Engineer: The target is a bacterial DUF4440 domain-containing protein: MTFADALAEMTEAVAADFAETSAYDHPDLASAPVRVRAVWGAVEVAELGSGFVADTCEVLVPEADLADLAGTLSPRRRATLTRYPDDLDGGSETWEVESFRREAGMWRLRVERNVRPLARR

The starting design is a 92-residue minibinder: STYDFTTYTYKLNDPDALPALRDMKKNEDQKSFAIVRDKDGNIVALFLPLGKDGSPKYALIKDGDDVTEYDLKDLSKDADLELQIITITKVN

A model of the two together, with the target as the first chain:
Amino acid sequence: MTFADALAEMTEAVAADFAETSAYDHPDLASAPVRVRAVWGAVEVAELGSGFVADTCEVLVPEADLADLAGTLSPRRRATLTRYPDDLDGGSETWEVESFRREAGMWRLRVERNVRPLARR
Amino acid sequence: STYDFTTYTYKLNDPDALPALRDMKKNEDQKSFAIVRDKDGNIVALFLPLGKDGSPKYALIKDGDDVTEYDLKDLSKDADLELQIITITKVN
Repeated sequence: MTFADALAEMTEAVAADFAETSAYDHPDLASAPVRVRAVWGAVEVAELGSGFVADTCEVLVPEADLADLAGTLSPRRRATLTRYPDDLDGGSETWEVESFRREAGMWRLRVERNVRPLARR
Repeated sequence: STYDFTTYTYKLNDPDALPALRDMKKNEDQKSFAIVRDKDGNIVALFLPLGKDGSPKYALIKDGDDVTEYDLKDLSKDADLELQIITITKVN
């Protein structure tokens, strides 16, 4: 067993237990959105400054799931991650990647949606 | 389903690092995963739960493209190595 195989076994086990199929896209991709397995964190409301708030959450994606024609992609700002909740039959939720870091063989993404004024309820 | 993610970070020479690895367990609501990074950010070791309670017995250390198994007590005390333990907890 190689080290790459051992690392893949670990991240595959995380994805198998917790992940759901999601779609990663970016305006600069020449191809269709990349299918990824994503572990979605709880949604929180965050203040962005300047009187705005957004819905935010953390998402884990195996590093191996981000690839392009030339190999592995890194996540990018202004990329999108689309979720397909069970309660939206045929519908989707699209989130924007705000930041990212590597964590235990996974990408840990911070994603946002529904940016709106704080005074608006 | 949604989850909480907690990452605990230790320098490998921290006296709390080995106790943290030994407390790395599996239960109905949580699973933990751990890796070691070098100073350049490369993953150089990982830990698989091999005990009946899901705690790791030994490390899988990168050796070129292969792995070498080490007892946890034999882990390097190198301050340039960093242990990351990520715990995923199901939100009820």

Where do they meet?

Analyst: The site spans the target's helical F3, L7, M10, V14 and F18, a strand edge around V39 to A42, and nearby L60, E103 and R108. The binder pairs its first strand with that edge and lays its sheet against the helical residues. All structures and binding effects here are computed, not measured.

Engineer: Is K to L at position 62 beneficial, detrimental or neutral?

Analyst: Strongly detrimental, by prediction. The binder's K62 rests against target F3, whereas leucine keeps no stable contact, and binder I35 loses target M10. Lysine's long hydrocarbon stem may reach where branched leucine cannot. The starting design stays the baseline.

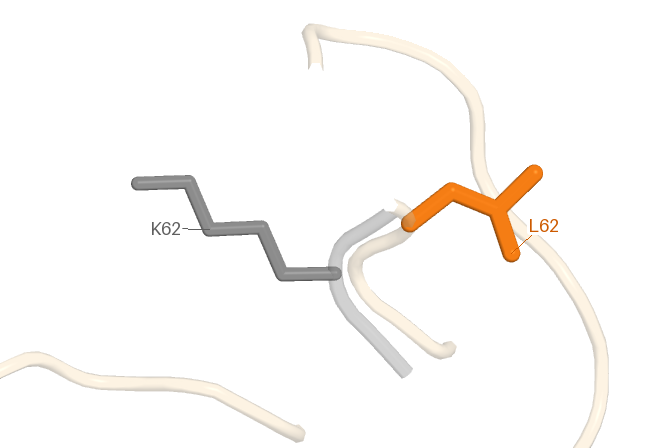
K to L at position 62, old binder overlaid on the new pose, with no target residue near enough to draw; close-ups show old side chains gray, new ones orange and target residues blue. The close-ups each come from a single predicted structure, whose polar contacts are dashed; the description keeps to bonds found in a majority of the models.

Engineer: How does binding change with A to T at position 45, L to P at 60, D to Q at 66 and V to T at 67?

Analyst: Predicted binding erodes sharply. Binder P60 picks up target M1, but position 67 lets go of target F3, as does the backbone hydrogen bond from binder D65. Proline may distort its strand, though no mutation is tested alone.

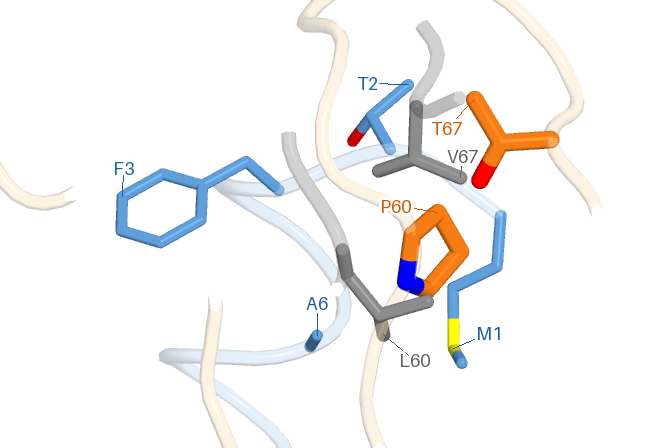
L to P at position 60 and V to T at 67, with target M1, T2, F3 and A6.

Engineer: Should we avoid combining Y to H at position 3, F to D at 5, R to S at 37 and L to K at 46?

Analyst: Yes, predicted binding drops steeply, and no reliable arrangement of the complex emerges. Binder Y3, F5 and L46 cover hydrophobic target residues, including F18, V39 and L7. Polar or charged replacements plausibly suit those surfaces poorly.

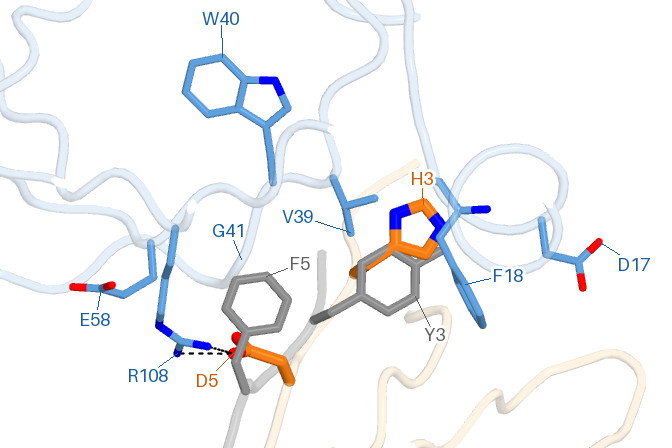
Y to H at position 3 and F to D at 5, with target F18, V39, W40, G41 and R108.

Engineer: Where does F to Y at position 5 land relative to the baseline?

Analyst: Far below it in the predictions. Tyrosine hydrogen-bonds to the backbone of target V39 and G41, but loses phenylalanine's contacts with target V59 and R108. Binder I88 also leaves target L60. Accommodating the hydroxyl seems to cost more than the new bonds return.

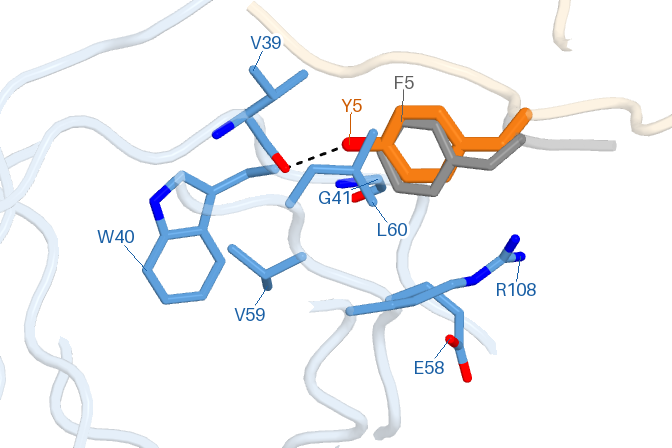
F to Y at position 5, with target V39, G41, E58, V59, L60 and R108.

Engineer: Is it bad news to combine S to Q at position 1, F to V at 47, L to Y at 48 and V to A at 67?

Analyst: No, good news: predicted binding rises, and this becomes the baseline. Binder Y48 lies against target M10 and A13, where leucine had no lasting contact. Binder Q1 and A67 add backbone hydrogen bonds to target R83 and M1 respectively, and binder L46 takes over target M10 from I35. Binder V47 only grazes it. The credit belongs to the set.

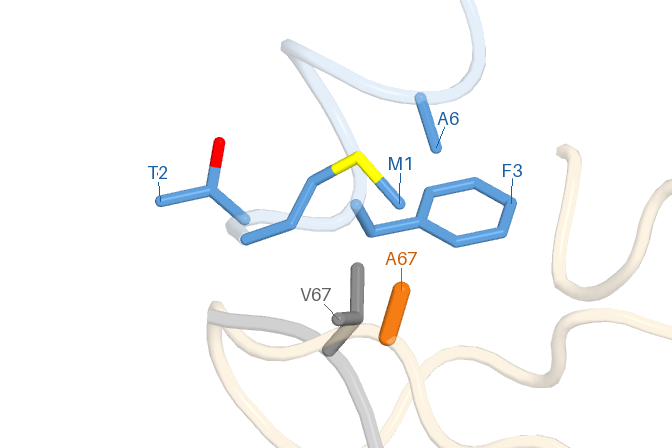
V to A at position 67, with target M1, T2, F3 and A6.

Engineer: What's the verdict on L to A at position 46?

Analyst: Unfavorable, with weaker predicted binding. Leucine nestles among target F3, A6, L7 and M10, while alanine only brushes that patch. A methyl group is probably too small to fill the space.

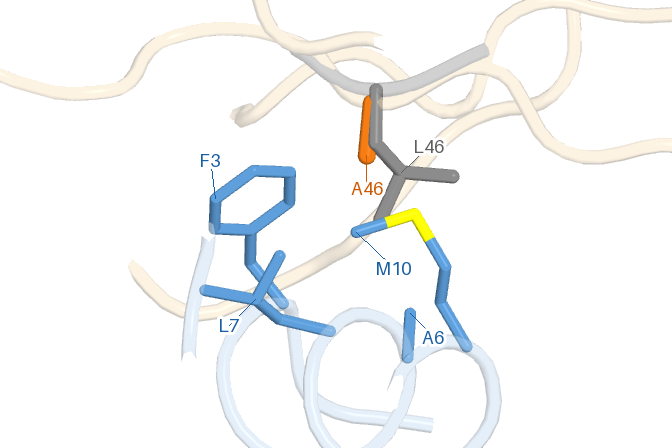
L to A at position 46, with target F3, A6, L7 and M10.

Engineer: Which label fits D to Q at position 65?

Analyst: Detrimental, by a wide predicted margin. The backbone hydrogen bond to target F3 disappears, binder K62 loses F3 too, and binder T7 loses its bond to target E103. A few new contacts don't compensate. Since glutamine could make the same backbone bond, aspartate may matter by shaping the loop.

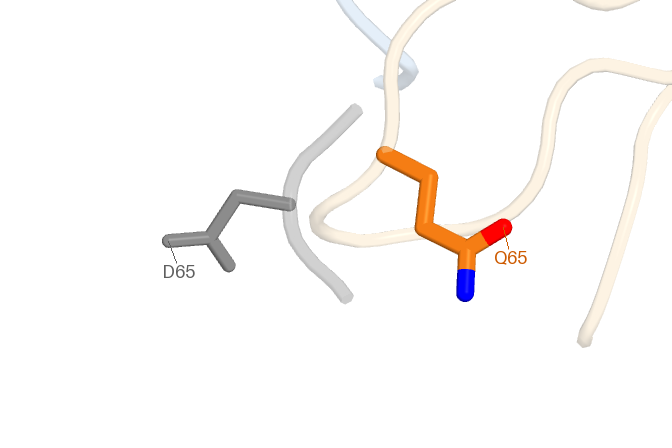
D to Q at position 65, old binder overlaid on the new pose, with no target residue near enough to draw.

Engineer: What happens with T to I at position 7, L to I at 60, K to W at 62 and I to V at 88?

Analyst: Modelled binding erodes severely, leaving no trustworthy pose. Isoleucine lacks the hydroxyl that binder T7 can offer target E103 and R108, tryptophan adds bulk beside target F3, and valine shortens the side chain facing target F18 and L60. Any of these could contribute.

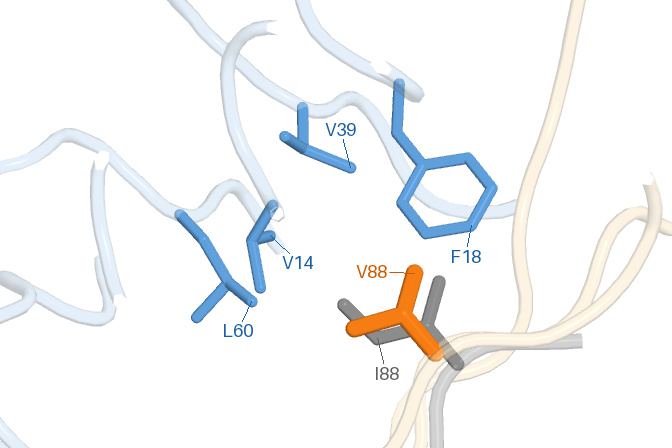
I to V at position 88, with target V14, F18, V39 and L60.

Engineer: Should L to I at position 46 be avoided?

Analyst: Not necessarily; it's predicted to be about neutral, and the baseline keeps leucine. Isoleucine touches the same target F3, A6, L7 and M10, although binder I88 loses target L60. Given the alanine result, hydrophobic volume appears to matter more here than branching.

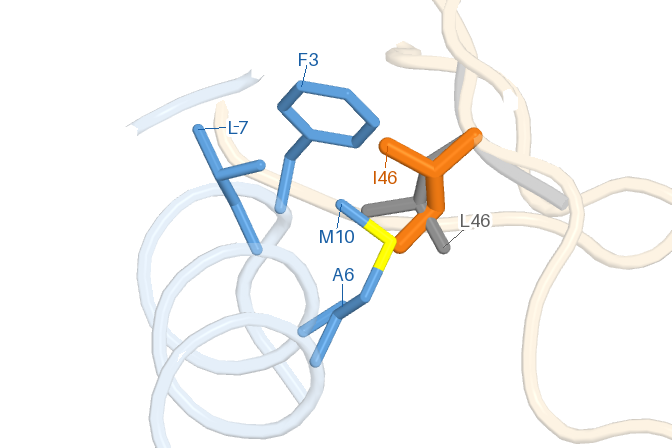
L to I at position 46, with target F3, A6, L7 and M10.

Engineer: Where do we land with L to I at position 60, K to L at 62 and I to K at 88?

Analyst: Far below the baseline, with no dependable predicted pose. Lysine puts a charge where binder I88 meets the oily target F18 and L60. But the mutation at 62 is already costly alone in the starting design, so position 88 can't be singled out.

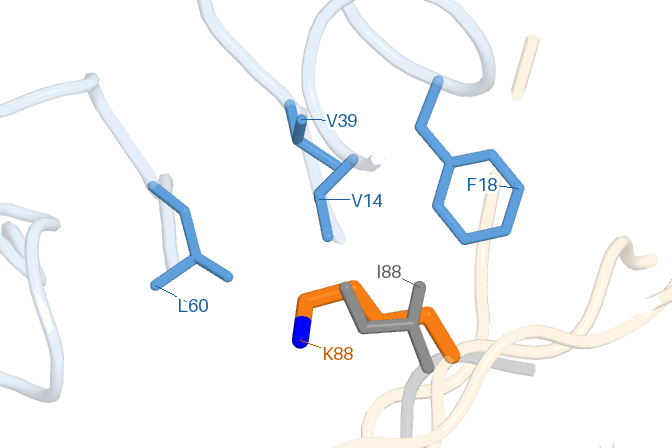
I to K at position 88, with target V14, F18, V39 and L60.

Engineer: Is there bad news in Y to W at position 3, R to L at 37, K to M at 62 and D to W at 66?

Analyst: Yes, predicted binding suffers. Binder W3 preserves the strand pairing and adds a hydrogen bond to the backbone of target F18. Binder M62 retains target F3, and W66 meets target M1 and T2. Binder F5 and I88 lose target V59 and L60 respectively, but the contacts don't clearly explain the decline.

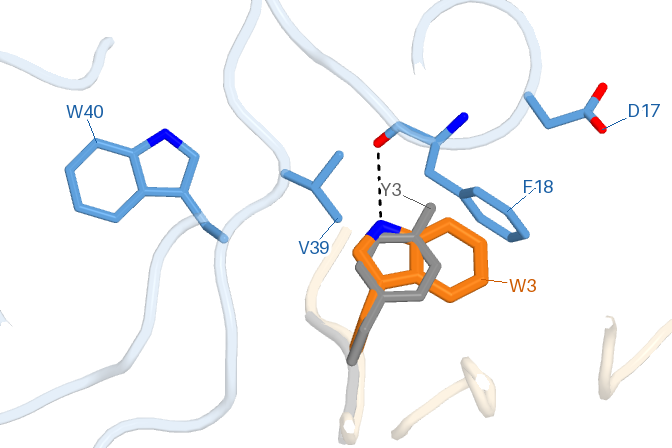
Y to W at position 3, with target D17, F18, V39 and W40.

Engineer: And the verdict on T to Q at position 7, R to E at 37, A to K at 45 and Y to M at 48?

Analyst: Unfavorable: computed binding weakens. Binder Q7 lacks threonine's hydrogen bonds to target E103 and R108, and binder M48 holds target M10 but gives up A13. Both losses are plausible causes, as is the charge reversal near target E103.

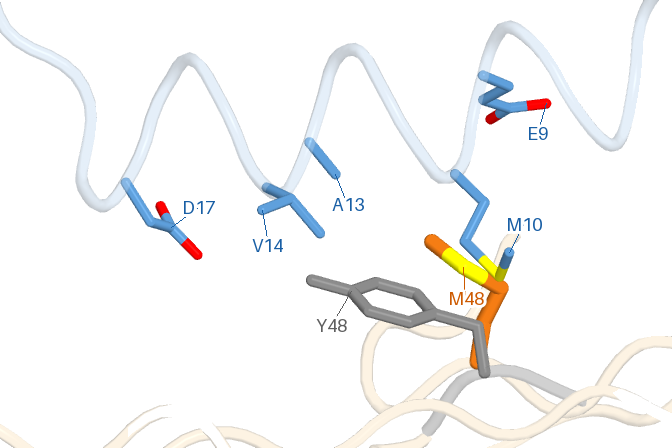
Y to M at position 48, with target E9, M10, A13, V14 and D17.

Engineer: How would you label F to I at position 5, E to P at 28 and K to V at 31?

Analyst: Beneficial in the predictions, so all three enter the baseline. Binder I5 keeps target V39, G41 and L60, and V31 keeps target F18 while giving up lysine's salt bridge to target D17. Binder P28 just skims F18. Meanwhile binder Y48 gains target V14, and I88 gains target V39. Smaller hydrophobic side chains may let the sheet settle closer, though none is isolated.

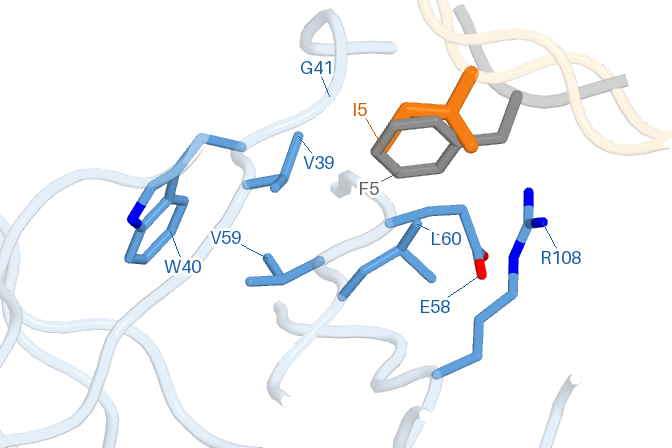
F to I at position 5, with target V39, G41, E58, V59, L60 and R108.

Engineer: On this baseline, what does L to A at position 46 do?

Analyst: It erodes predicted binding again. Alanine touches target F3 and M10 but loses A6 and L7, reinforcing the inference that this patch needs a larger side chain.

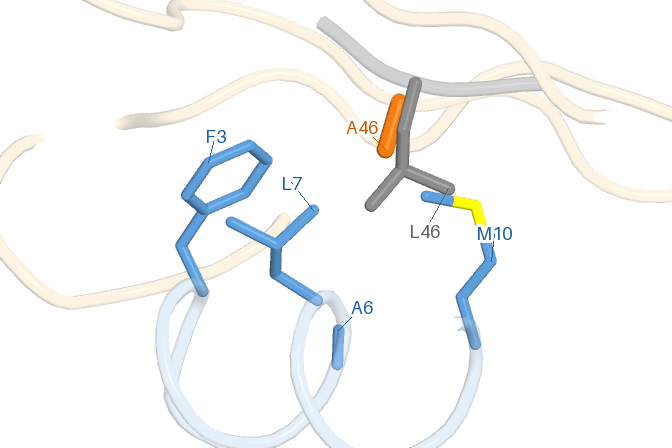
L to A at position 46, with target F3, A6, L7 and M10.

Engineer: Is I to E at position 43 one to avoid?

Analyst: Not necessarily; the prediction is roughly neutral, and the baseline stays. Glutamate gives up isoleucine's contact with target F3 and sits near the like-charged target E63. Perhaps this loop is exposed enough to tolerate both.

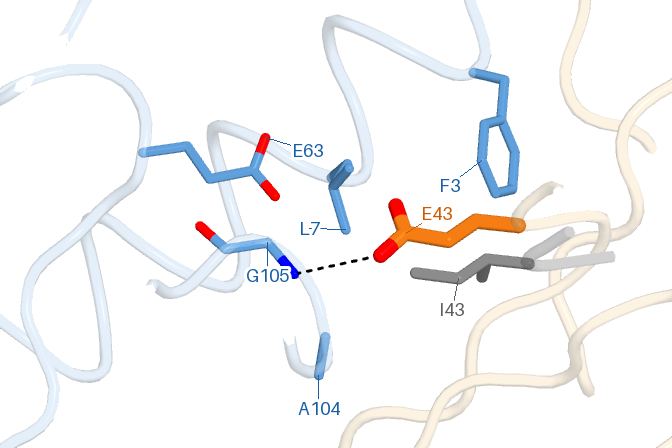
I to E at position 43, with target F3, L7, E63, A104 and G105.

Engineer: Where does the step with A to S at position 20, V to I at 31, Y to F at 48 and I to K at 61 land?

Analyst: On par in the predictions, so it isn't kept. Binder I31 gains target V14 as position 48 loses it, while F48 still covers target M10 and A13. Binder positions 20 and 61 have little or no contact. The changes may simply balance.

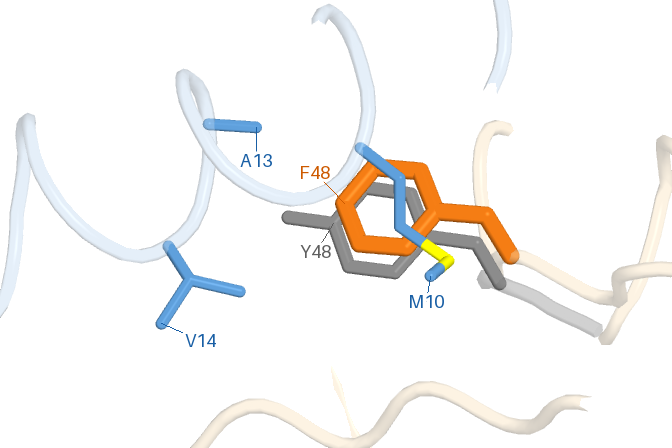
Y to F at position 48, with target M10, A13 and V14.

Engineer: Is it bad news to make T to I at position 7, F to M at 33, A to V at 67 and Q to N at 84?

Analyst: Yes, predicted binding suffers badly. Binder I7 touches target R108 but loses both hydrogen bonds. Binder M33 trades target A104 for M106, N84 recedes from target E103, and V67 still meets target F3. Every step replacing binder T7 fares worse, which suggests its hydroxyl matters, although other mutations always accompany it.

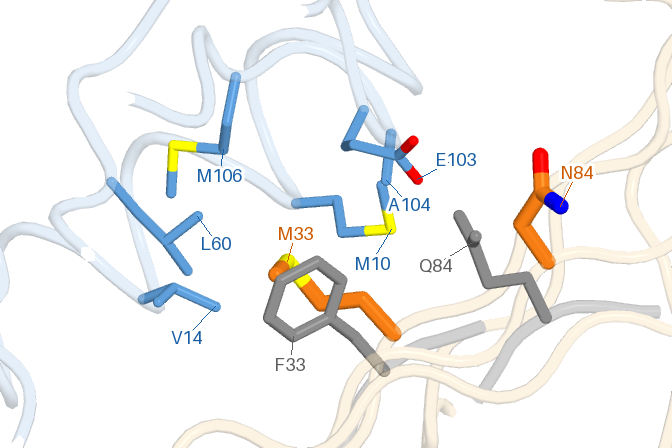
F to M at position 33 and Q to N at 84, with target M10, V14, E103, A104 and M106.

Engineer: What's the verdict on I to V at position 35?

Analyst: Favorable: predicted binding improves, and valine joins the baseline. It keeps isoleucine's contact with target A104, while binder F33 gains target M106. Close contact with target E103 passes from binder Q84 to T7. Removing a methyl group may give neighbors room to fit better.

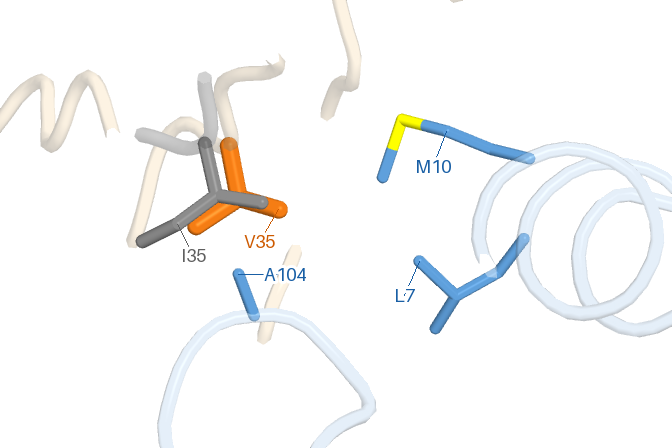
I to V at position 35, with target L7, M10 and A104.

Engineer: Which label goes with T to I at position 2?

Analyst: Detrimental by prediction, so threonine stays. Isoleucine rests on target A42, which threonine only grazes, and binder R37 gains a hydrogen bond to the backbone of target R102. Those gains leave the drop unexplained.

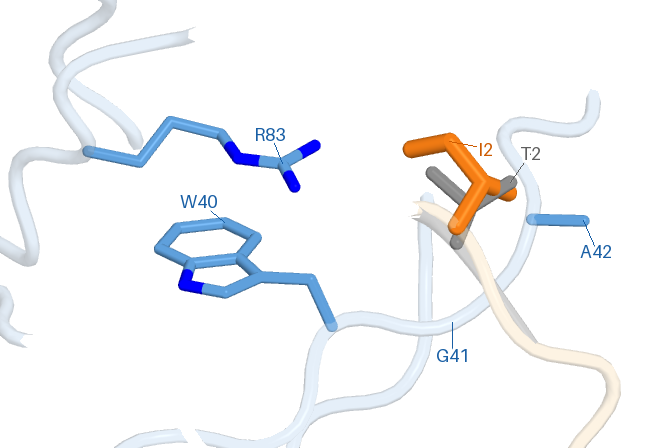
T to I at position 2, with target W40, G41, A42 and R83.

Engineer: Which design is best overall?

Analyst: The one carrying Q1, I5, P28, V31, V35, V47, Y48 and A67. It has a confidently modelled interface and is predicted to bind far better than the start: QTYDITTYTYKLNDPDALPALRDMKKNPDQVSFAVVRDKDGNIVALVYPLGKDGSPKYALIKDGDDATEYDLKDLSKDADLELQIITITKVN

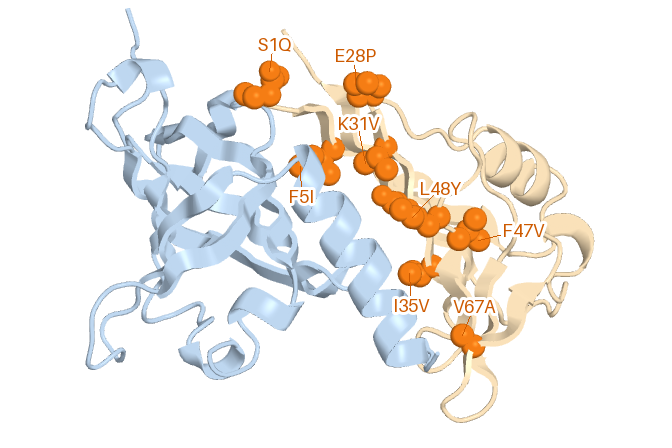
The final complex, with the target pale blue, the binder pale orange and side chains that differ from the start as orange spheres.

Engineer: What does this target want from a binder?

Analyst: The predictions favor a well-fitted hydrophobic sheet. On the target's helical face, that means leucine or isoleucine at binder position 46, aromatic rings at 33 and 48, and compact valine at 35. Around target F18, V39 and L60, the best design uses Y3, I5, V31 and I88, with Y3 also pairing backbones with target W40 and A42. Binder K62 and D65 appear to secure target F3, and binder T7 supplies hydrogen bonds to target E103 and R108.

The predictions argue against tyrosine at binder position 5, alanine at 46, leucine at 62, glutamine at 65 and isoleucine at 2. Charges at 5, 46 or 88 look risky too, though they appear only in combinations. An added contact is no guarantee of better predicted binding, and a smaller side chain sometimes serves the whole interface better.